The target was an iron-sulfur cluster assembly accessory protein from Arachidicoccus, possibly a single domain of it. Its binding site comprised exposed strands, a loop and an adjacent helix.

Target sequence: MDLIEVTPAAQAKIEALRAAAAEQGNPYLRLGARGGGCGVAVTYYLGFDKAEATDQVFSVAGIDCIINKGQLMQLQGIRLDYLETDSEQGFQFIPAAVS

Starting 70-residue minibinder: DYKGYKRVAWLTFYFKGKVYDLELYRDENGNYLLVVYVYDKDDNLIDIREYDIEDVDPDNIWEEIFKILQ

Computed backbone of the complex, before any changes:
Amino acid sequence: MDLIEVTPAAQAKIEALRAAAAEQGNPYLRLGARGGGCGVAVTYYLGFDKAEATDQVFSVAGIDCIINKGQLMQLQGIRLDYLETDSEQGFQFIPAAVS
Amino acid sequence: DYKGYKRVAWLTFYFKGKVYDLELYRDENGNYLLVVYVYDKDDNLIDIREYDIEDVDPDNIWEEIFKILQ
């Protein structure tokens, strides 16, 4: 079971950006979160970066990814999707269901 | 909505220790506005930037936006 899920729609959009980032020395998709403190909502983000010793490295949907080990619990089970509606589009992070 | 604009694309992007909230807007006349909120590593808002954009291909939004931002 993967740490995160990446939908086909998100995969296609990420692949369009990954080659240029890799040529600039940033071959990994970095996933992360900010906020989540008292009264602060969690905001998820993506980017392209180099792997560091503090990162967990893994692959999903053919994409080499990194997550800072300190954020693994916060990001575990997230589904990365790309939403396209009549009016807007963007990367959507869908948190794991709370049980 | 933002001052008569409607958001048509968004991306929260990490680069070199900062997080960028990228929000692309379009007004009723078809003019585009890119609003970029810049956050530091401690989640403090440190900058807000706006870019007027003539046209954006919806199939290549992020590639075109990143060329503008360098």

All structures and outcomes here came from computational prediction, not from experiment.

The binder's first strand initially formed backbone hydrogen bonds with target L46 and Q89. Its first helix rested against target L17, while binder V19, D21, Y39 and D43 gathered around target R34. Each round mutated the incumbent, the best design so far, and was compared with it.

## Round 1

A to R at position 9 and T to N at position 12 were together predicted to be harmful. On the binder's first strand, R9 reached target Q89, and N12 kept its backbone bond while adding contact with target T43. However, binder P58 and I61 lost hold of Q89, possibly displaced by the long arginine.

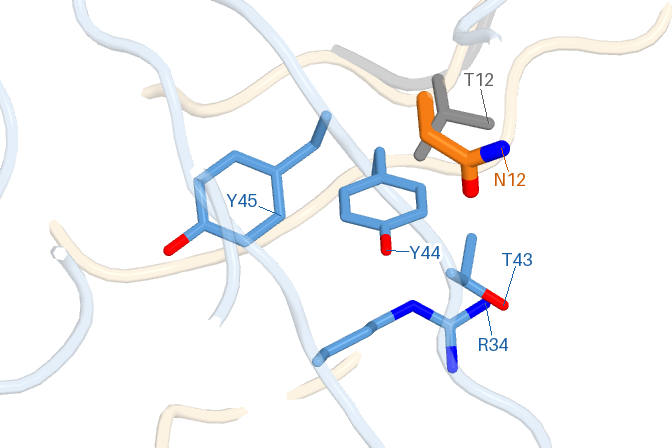
T to N at position 12 near target T43 and Y45, with the old side chain gray, the new one orange and target residues blue. Dashes in these pictures mark polar contacts in a single prediction; some don't hold up in repeat predictions, and the text doesn't count them.

## Round 2

With R to H at position 7 and A to I at position 9, predicted affinity decreased sharply. Binder H7, usually uncharged, replaced a salt bridge to target E88 with a hydrogen bond. I9 met target Q89, which again lost binder P58 and I61. Weaker charge pairing, crowding or both may have been responsible.

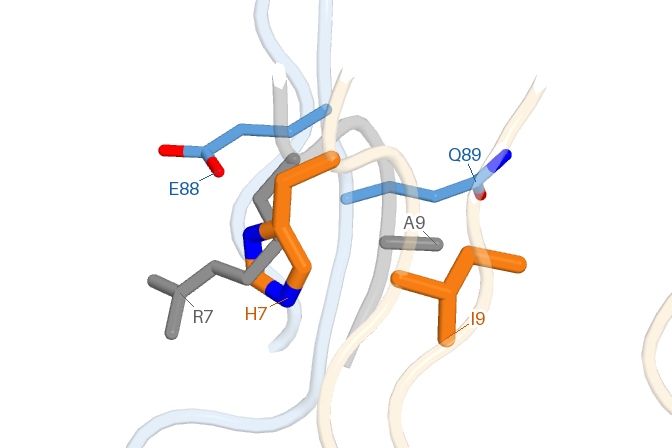
R to H at position 7 and A to I at position 9, beside target E88 and Q89.

## Round 3

After I to H at position 61 and W to L at position 62, the modelled interface deteriorated. In the binder's helix, H61 still met target Q89. L62 lay against target Y82 and F91 but lacked tryptophan's L17 contact and Y82 hydrogen bond, suggesting that the larger, hydrogen-donating ring fitted better.

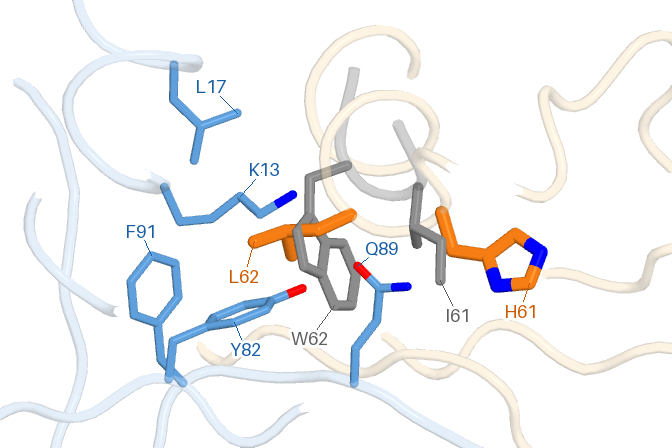
I to H at position 61 and W to L at position 62, near target L17, Y82, Q89 and F91.

## Round 4

I to M at position 61 with F to Y at position 66 was predicted to be tolerated. Binder M61 preserved nonpolar contact with target Q89, and Y66 extended from target L17 to A20 and A21. The wider contact brought no clear advantage, and the incumbent stayed.

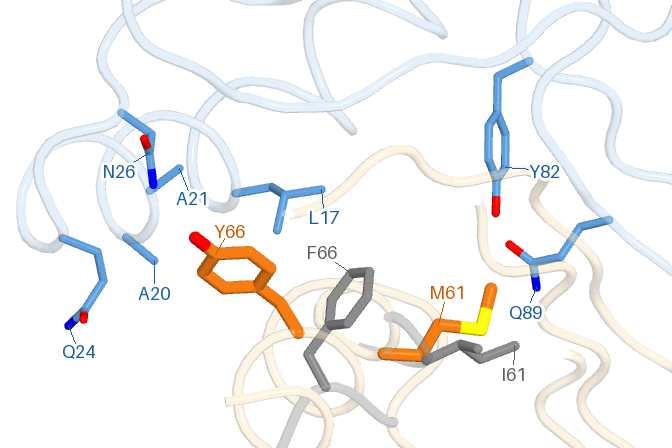
I to M at position 61 and F to Y at position 66, near target L17, A20, A21 and Q89.

## Round 5

V to L at position 8 and W to N at position 10 were predicted to be damaging. Both binder residues retained backbone bonds to target Q89. The small, polar N10 lost tryptophan's packing across target E88, Q89 and G90 and its bond to the F91 backbone, so strand pairing apparently needed side-chain support.

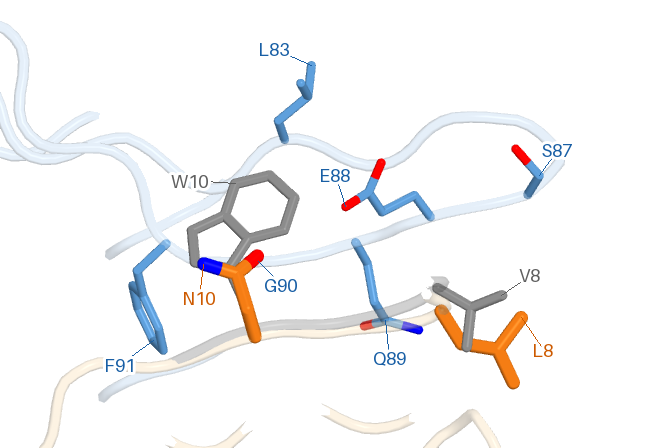
V to L at position 8 and W to N at position 10, beside target E88, Q89, G90 and F91.

## Round 6

Y to F at position 39 with F to Y at position 66 was predicted to be harmless, though not worth retaining. Binder F39 still lay against target R34, suggesting that the hydroxyl was dispensable. Y66 again covered target L17, A20 and A21.

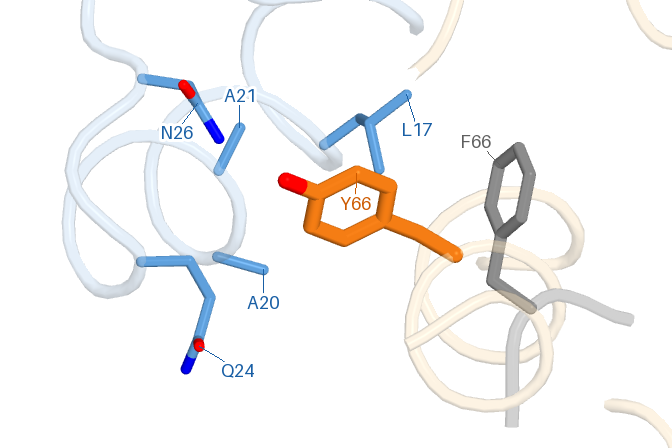
F to Y at position 66 near target L17, A20 and A21.

## Round 7

Predicted affinity decreased with Y to R at position 14 and E to S at position 63. Binder R14 gained a salt bridge to target D49 but brought positive charge close to target R30, which may have offset it. The shorter S63 only grazed target L17.

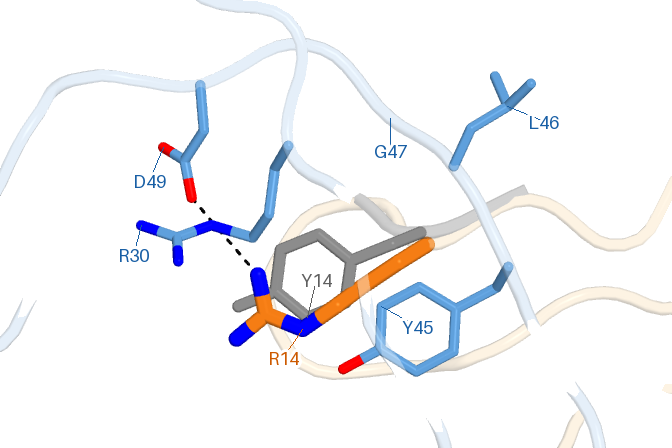
Y to R at position 14 near target R30, Y45 and D49.

## Round 8

A to D at position 9 and T to E at position 12 were predicted to be severely damaging. No reliable binding arrangement emerged, so the new contacts could not be assessed. Carboxylates are costly to bury, and these may have disrupted a binder strand that previously adjoined target Q89, Y45 and L46.

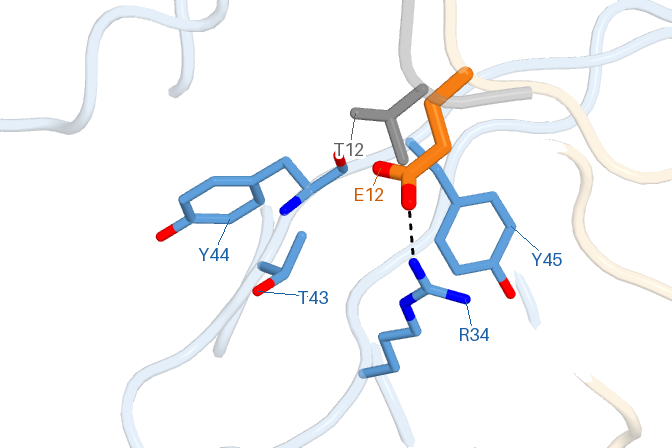
T to E at position 12, with target R34, T43 and Y45.

## Round 9

The modelled interface deteriorated with Y to L at position 14 and D to Y at position 43. Binder L14 kept tyrosine's partners, target R30, Y45 and L46, though without a flat ring. Y43, in a binder loop, still touched target R34 but could not form aspartate's salt bridge. Either loss could have mattered.

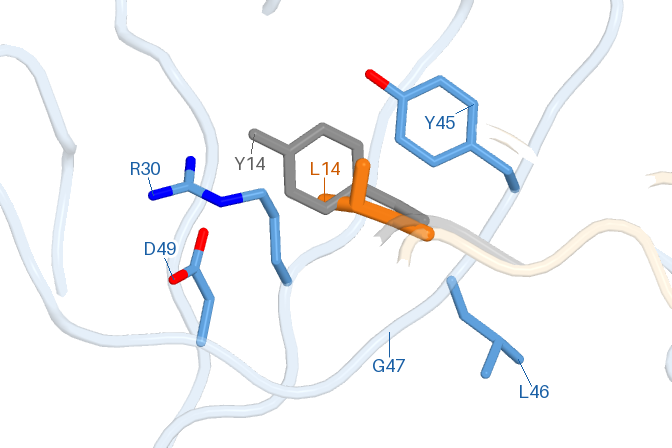
Y to L at position 14 near target R30, Y45 and L46.

## Round 10

L to Q at position 11 with E to D at position 63 was predicted to be harmful. Binder Q11 bonded to the backbone of target F91 but lost contact with L46, while D63 scarcely reached target L17. A polar amide probably suited the oily L46 and F91 patch less well than leucine.

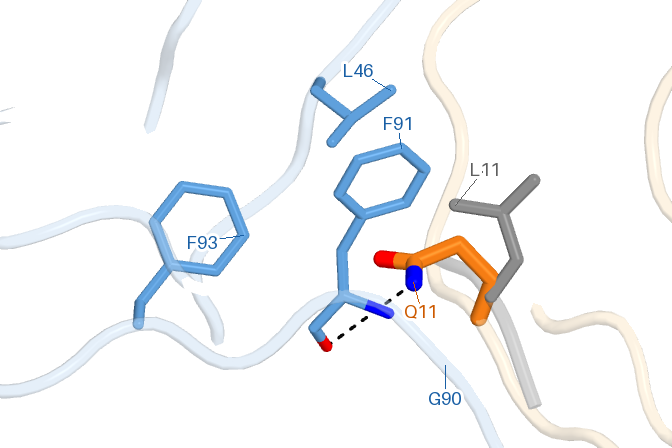
L to Q at position 11 beside target L46 and F91.

## Round 11

F to L at position 13 and Y to E at position 14 decreased predicted affinity. Binder L13 retained target L46 but lost G47. E14 lost its contact with target R30 and sat near the similarly charged D49. Reduced aromatic coverage and repulsion were both plausible causes.

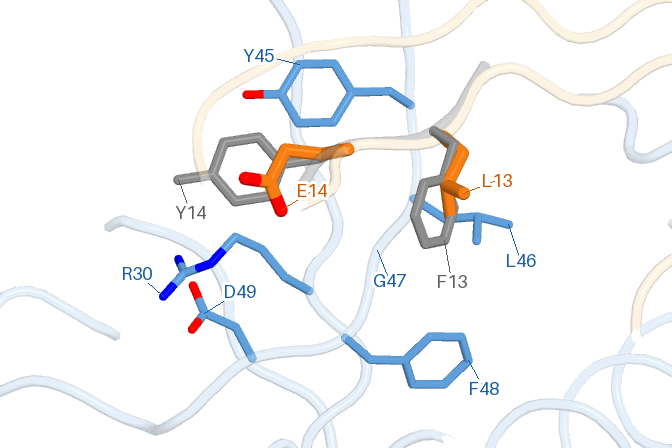
F to L at position 13 and Y to E at position 14, near target R30, L46, G47 and D49.

## Round 12

A to S at position 9 and Y to V at position 14 were predicted to be damaging. Binder S9 made only faint contacts, while V14 lost target R30 and added a backbone bond to target F48. The binder shifted, separating its R7 from target E88 and its W10 from Q89. New bonds from binder R26 and Y32 to Q89 apparently did not compensate.

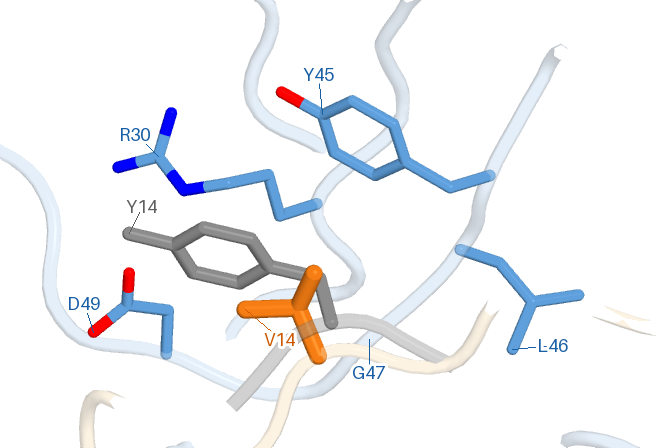
Y to V at position 14 near target R30, Y45 and L46.

## Round 13

W to F at position 10 with F to Y at position 13 was predicted to be advantageous, and this design became the incumbent. Binder F10 gave up the bond to target F91 but kept its packing on E88, Q89 and G90 and added L83. Y13 still covered target L46 and G47, while binder D21 lost its salt bridge to target R34. The smaller ring at position 10 may have fitted better, although neither mutation was tested alone.

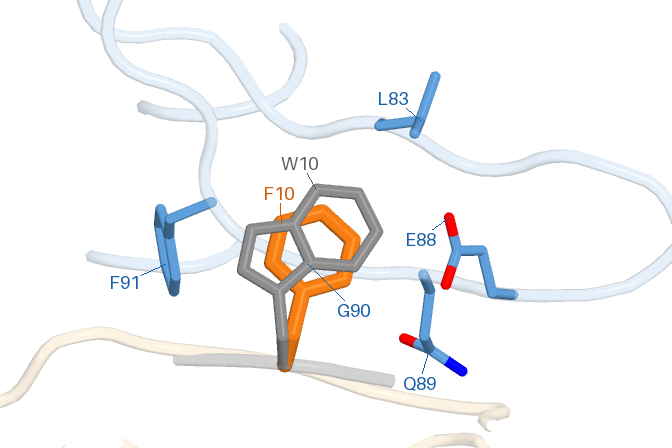
W to F at position 10 beside target L83, E88, Q89 and G90.

## Round 14

With Y to G at position 13 and D to I at position 40, the modelled interface deteriorated. Binder G13 had no side chain to cover target L46 and G47, and glycine also tends to destabilize strands. In a binder loop, I40 lost the backbone hydrogen bond that D40 had made to target R34.

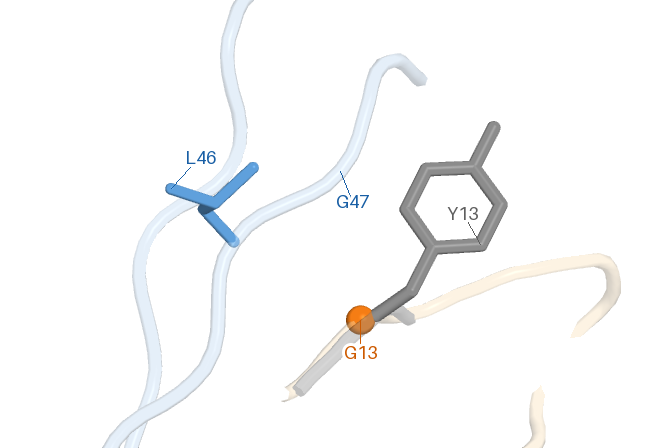
Y to G at position 13 beside target L46 and G47.

## Round 15

E to V at position 63 and E to L at position 64 were predicted to be helpful and were carried forward. In the binder's helix, V63 only brushed target L17 and L64 made no stable target contact, so local contacts did not explain the gain. Elsewhere, binder Y13 gained packing and a hydrogen bond with target F48, and binder D21 regained its salt bridge. Removing the negative charges may have helped indirectly.

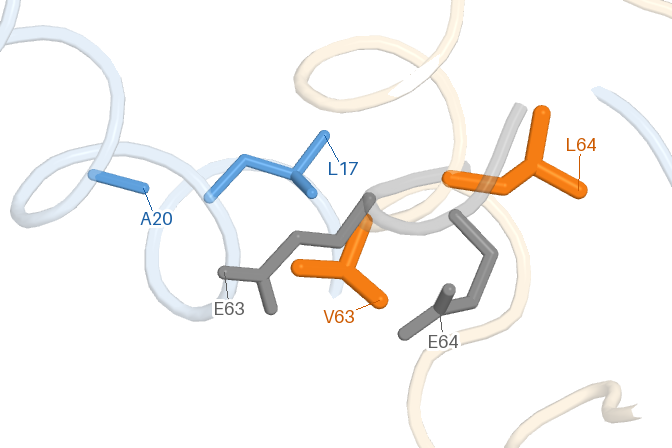
E to V at position 63 and E to L at position 64, with target L17 and A20.

## Round 16

Predicted affinity decreased steeply after A to Q at position 9 and L to D at position 11. Binder Q9 met target Q89. D11 bonded to the target F91 backbone but abandoned leucine's packing on L46 and F91, and binder F10 lost target L83, E88 and Q89. Charge in this nonpolar patch was a likely cause, though the larger residue 9 may have contributed.

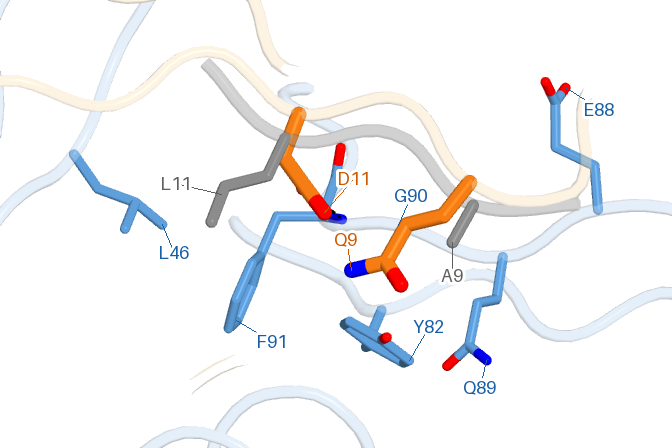
A to Q at position 9 and L to D at position 11, near target L46, Q89 and F91.

## Round 17

T to V at position 12 with P to M at position 58 was predicted to be tolerated, leaving the incumbent in place. Binder V12, branched like threonine, preserved contacts with target Y45 and L46 and added T43. Binder loop residues M58 and D59 gained backbone bonds to target Q89 and K13, respectively, while binder D21 lost its salt bridge.

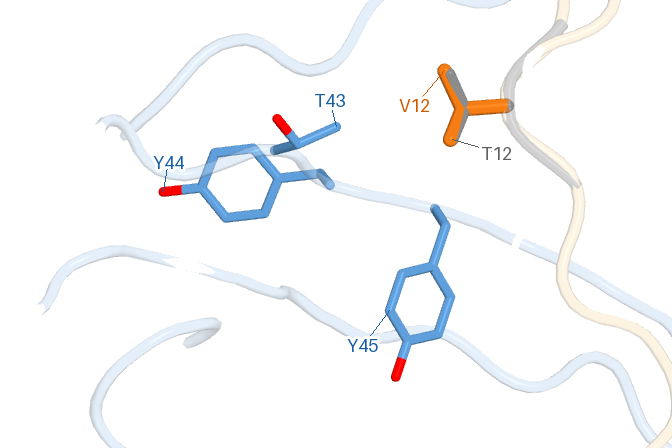
T to V at position 12 beside target T43 and Y45.

## Round 18

K to E at position 41 and P to M at position 58 left predicted affinity essentially unchanged and were not kept. Binder loop residue 41 lacked stable target contacts with either charge. Binder M58 and D59 again bonded to target Q89 and K13, without evident benefit.

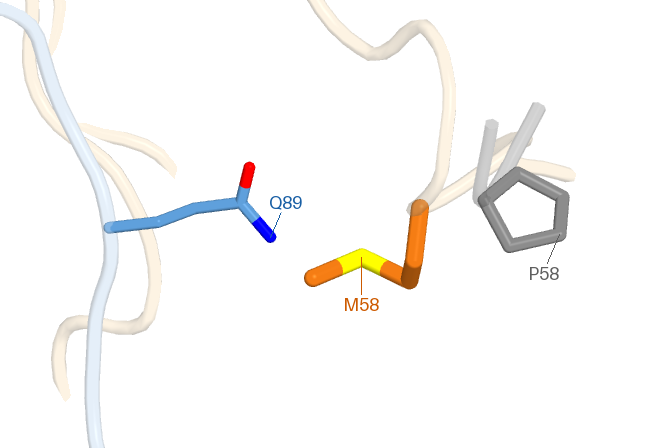
P to M at position 58 near target Q89.

## Final design and target preferences

The best design came from round 15 and carried F10, Y13, V63 and L64. Its interface was confidently modelled and predicted to be far better than the starting one.

Final sequence: DYKGYKRVAFLTYYFKGKVYDLELYRDENGNYLLVVYVYDKDDNLIDIREYDIEDVDPDNIWVLIFKILQ

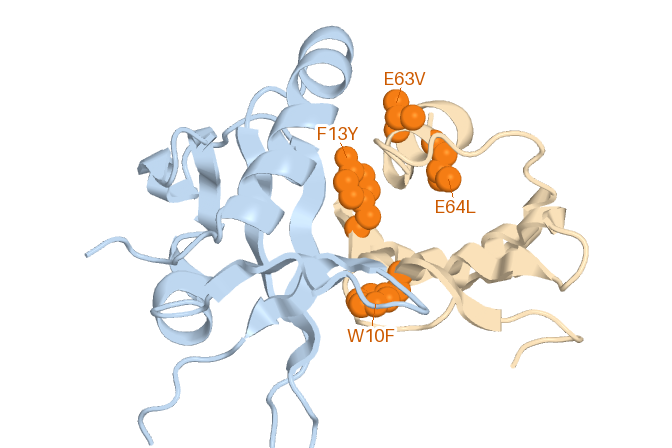
The final complex, with the target pale blue, the binder pale orange and side chains differing from the start as orange spheres.

Because mutations came in pairs, individual preferences remained inferences. The predictions favored a binder strand paired with the backbones of target L46 and Q89, with an aromatic ring at position 10 against target L83 to G90 and leucine at 11 against L46 and F91. They also favored a branched, uncharged residue at 12 beside target Y45, tyrosine at 13 over L46 to F48, and tyrosine at 14 between R30 and D49.

Around that strand, the predictions favored binder R7 opposite target E88, an acidic D43 beside target R34, W62 against target L17 and Y82, and an aromatic residue at 66 against the target helix. Nonpolar residues at 63 and 64 helped as a pair. The changes to avoid were those recurring or prominent in poorer models: replacing the small A9, putting polar groups at 11 or acid at 12, and removing the rings at 10, 13, 14 or 62.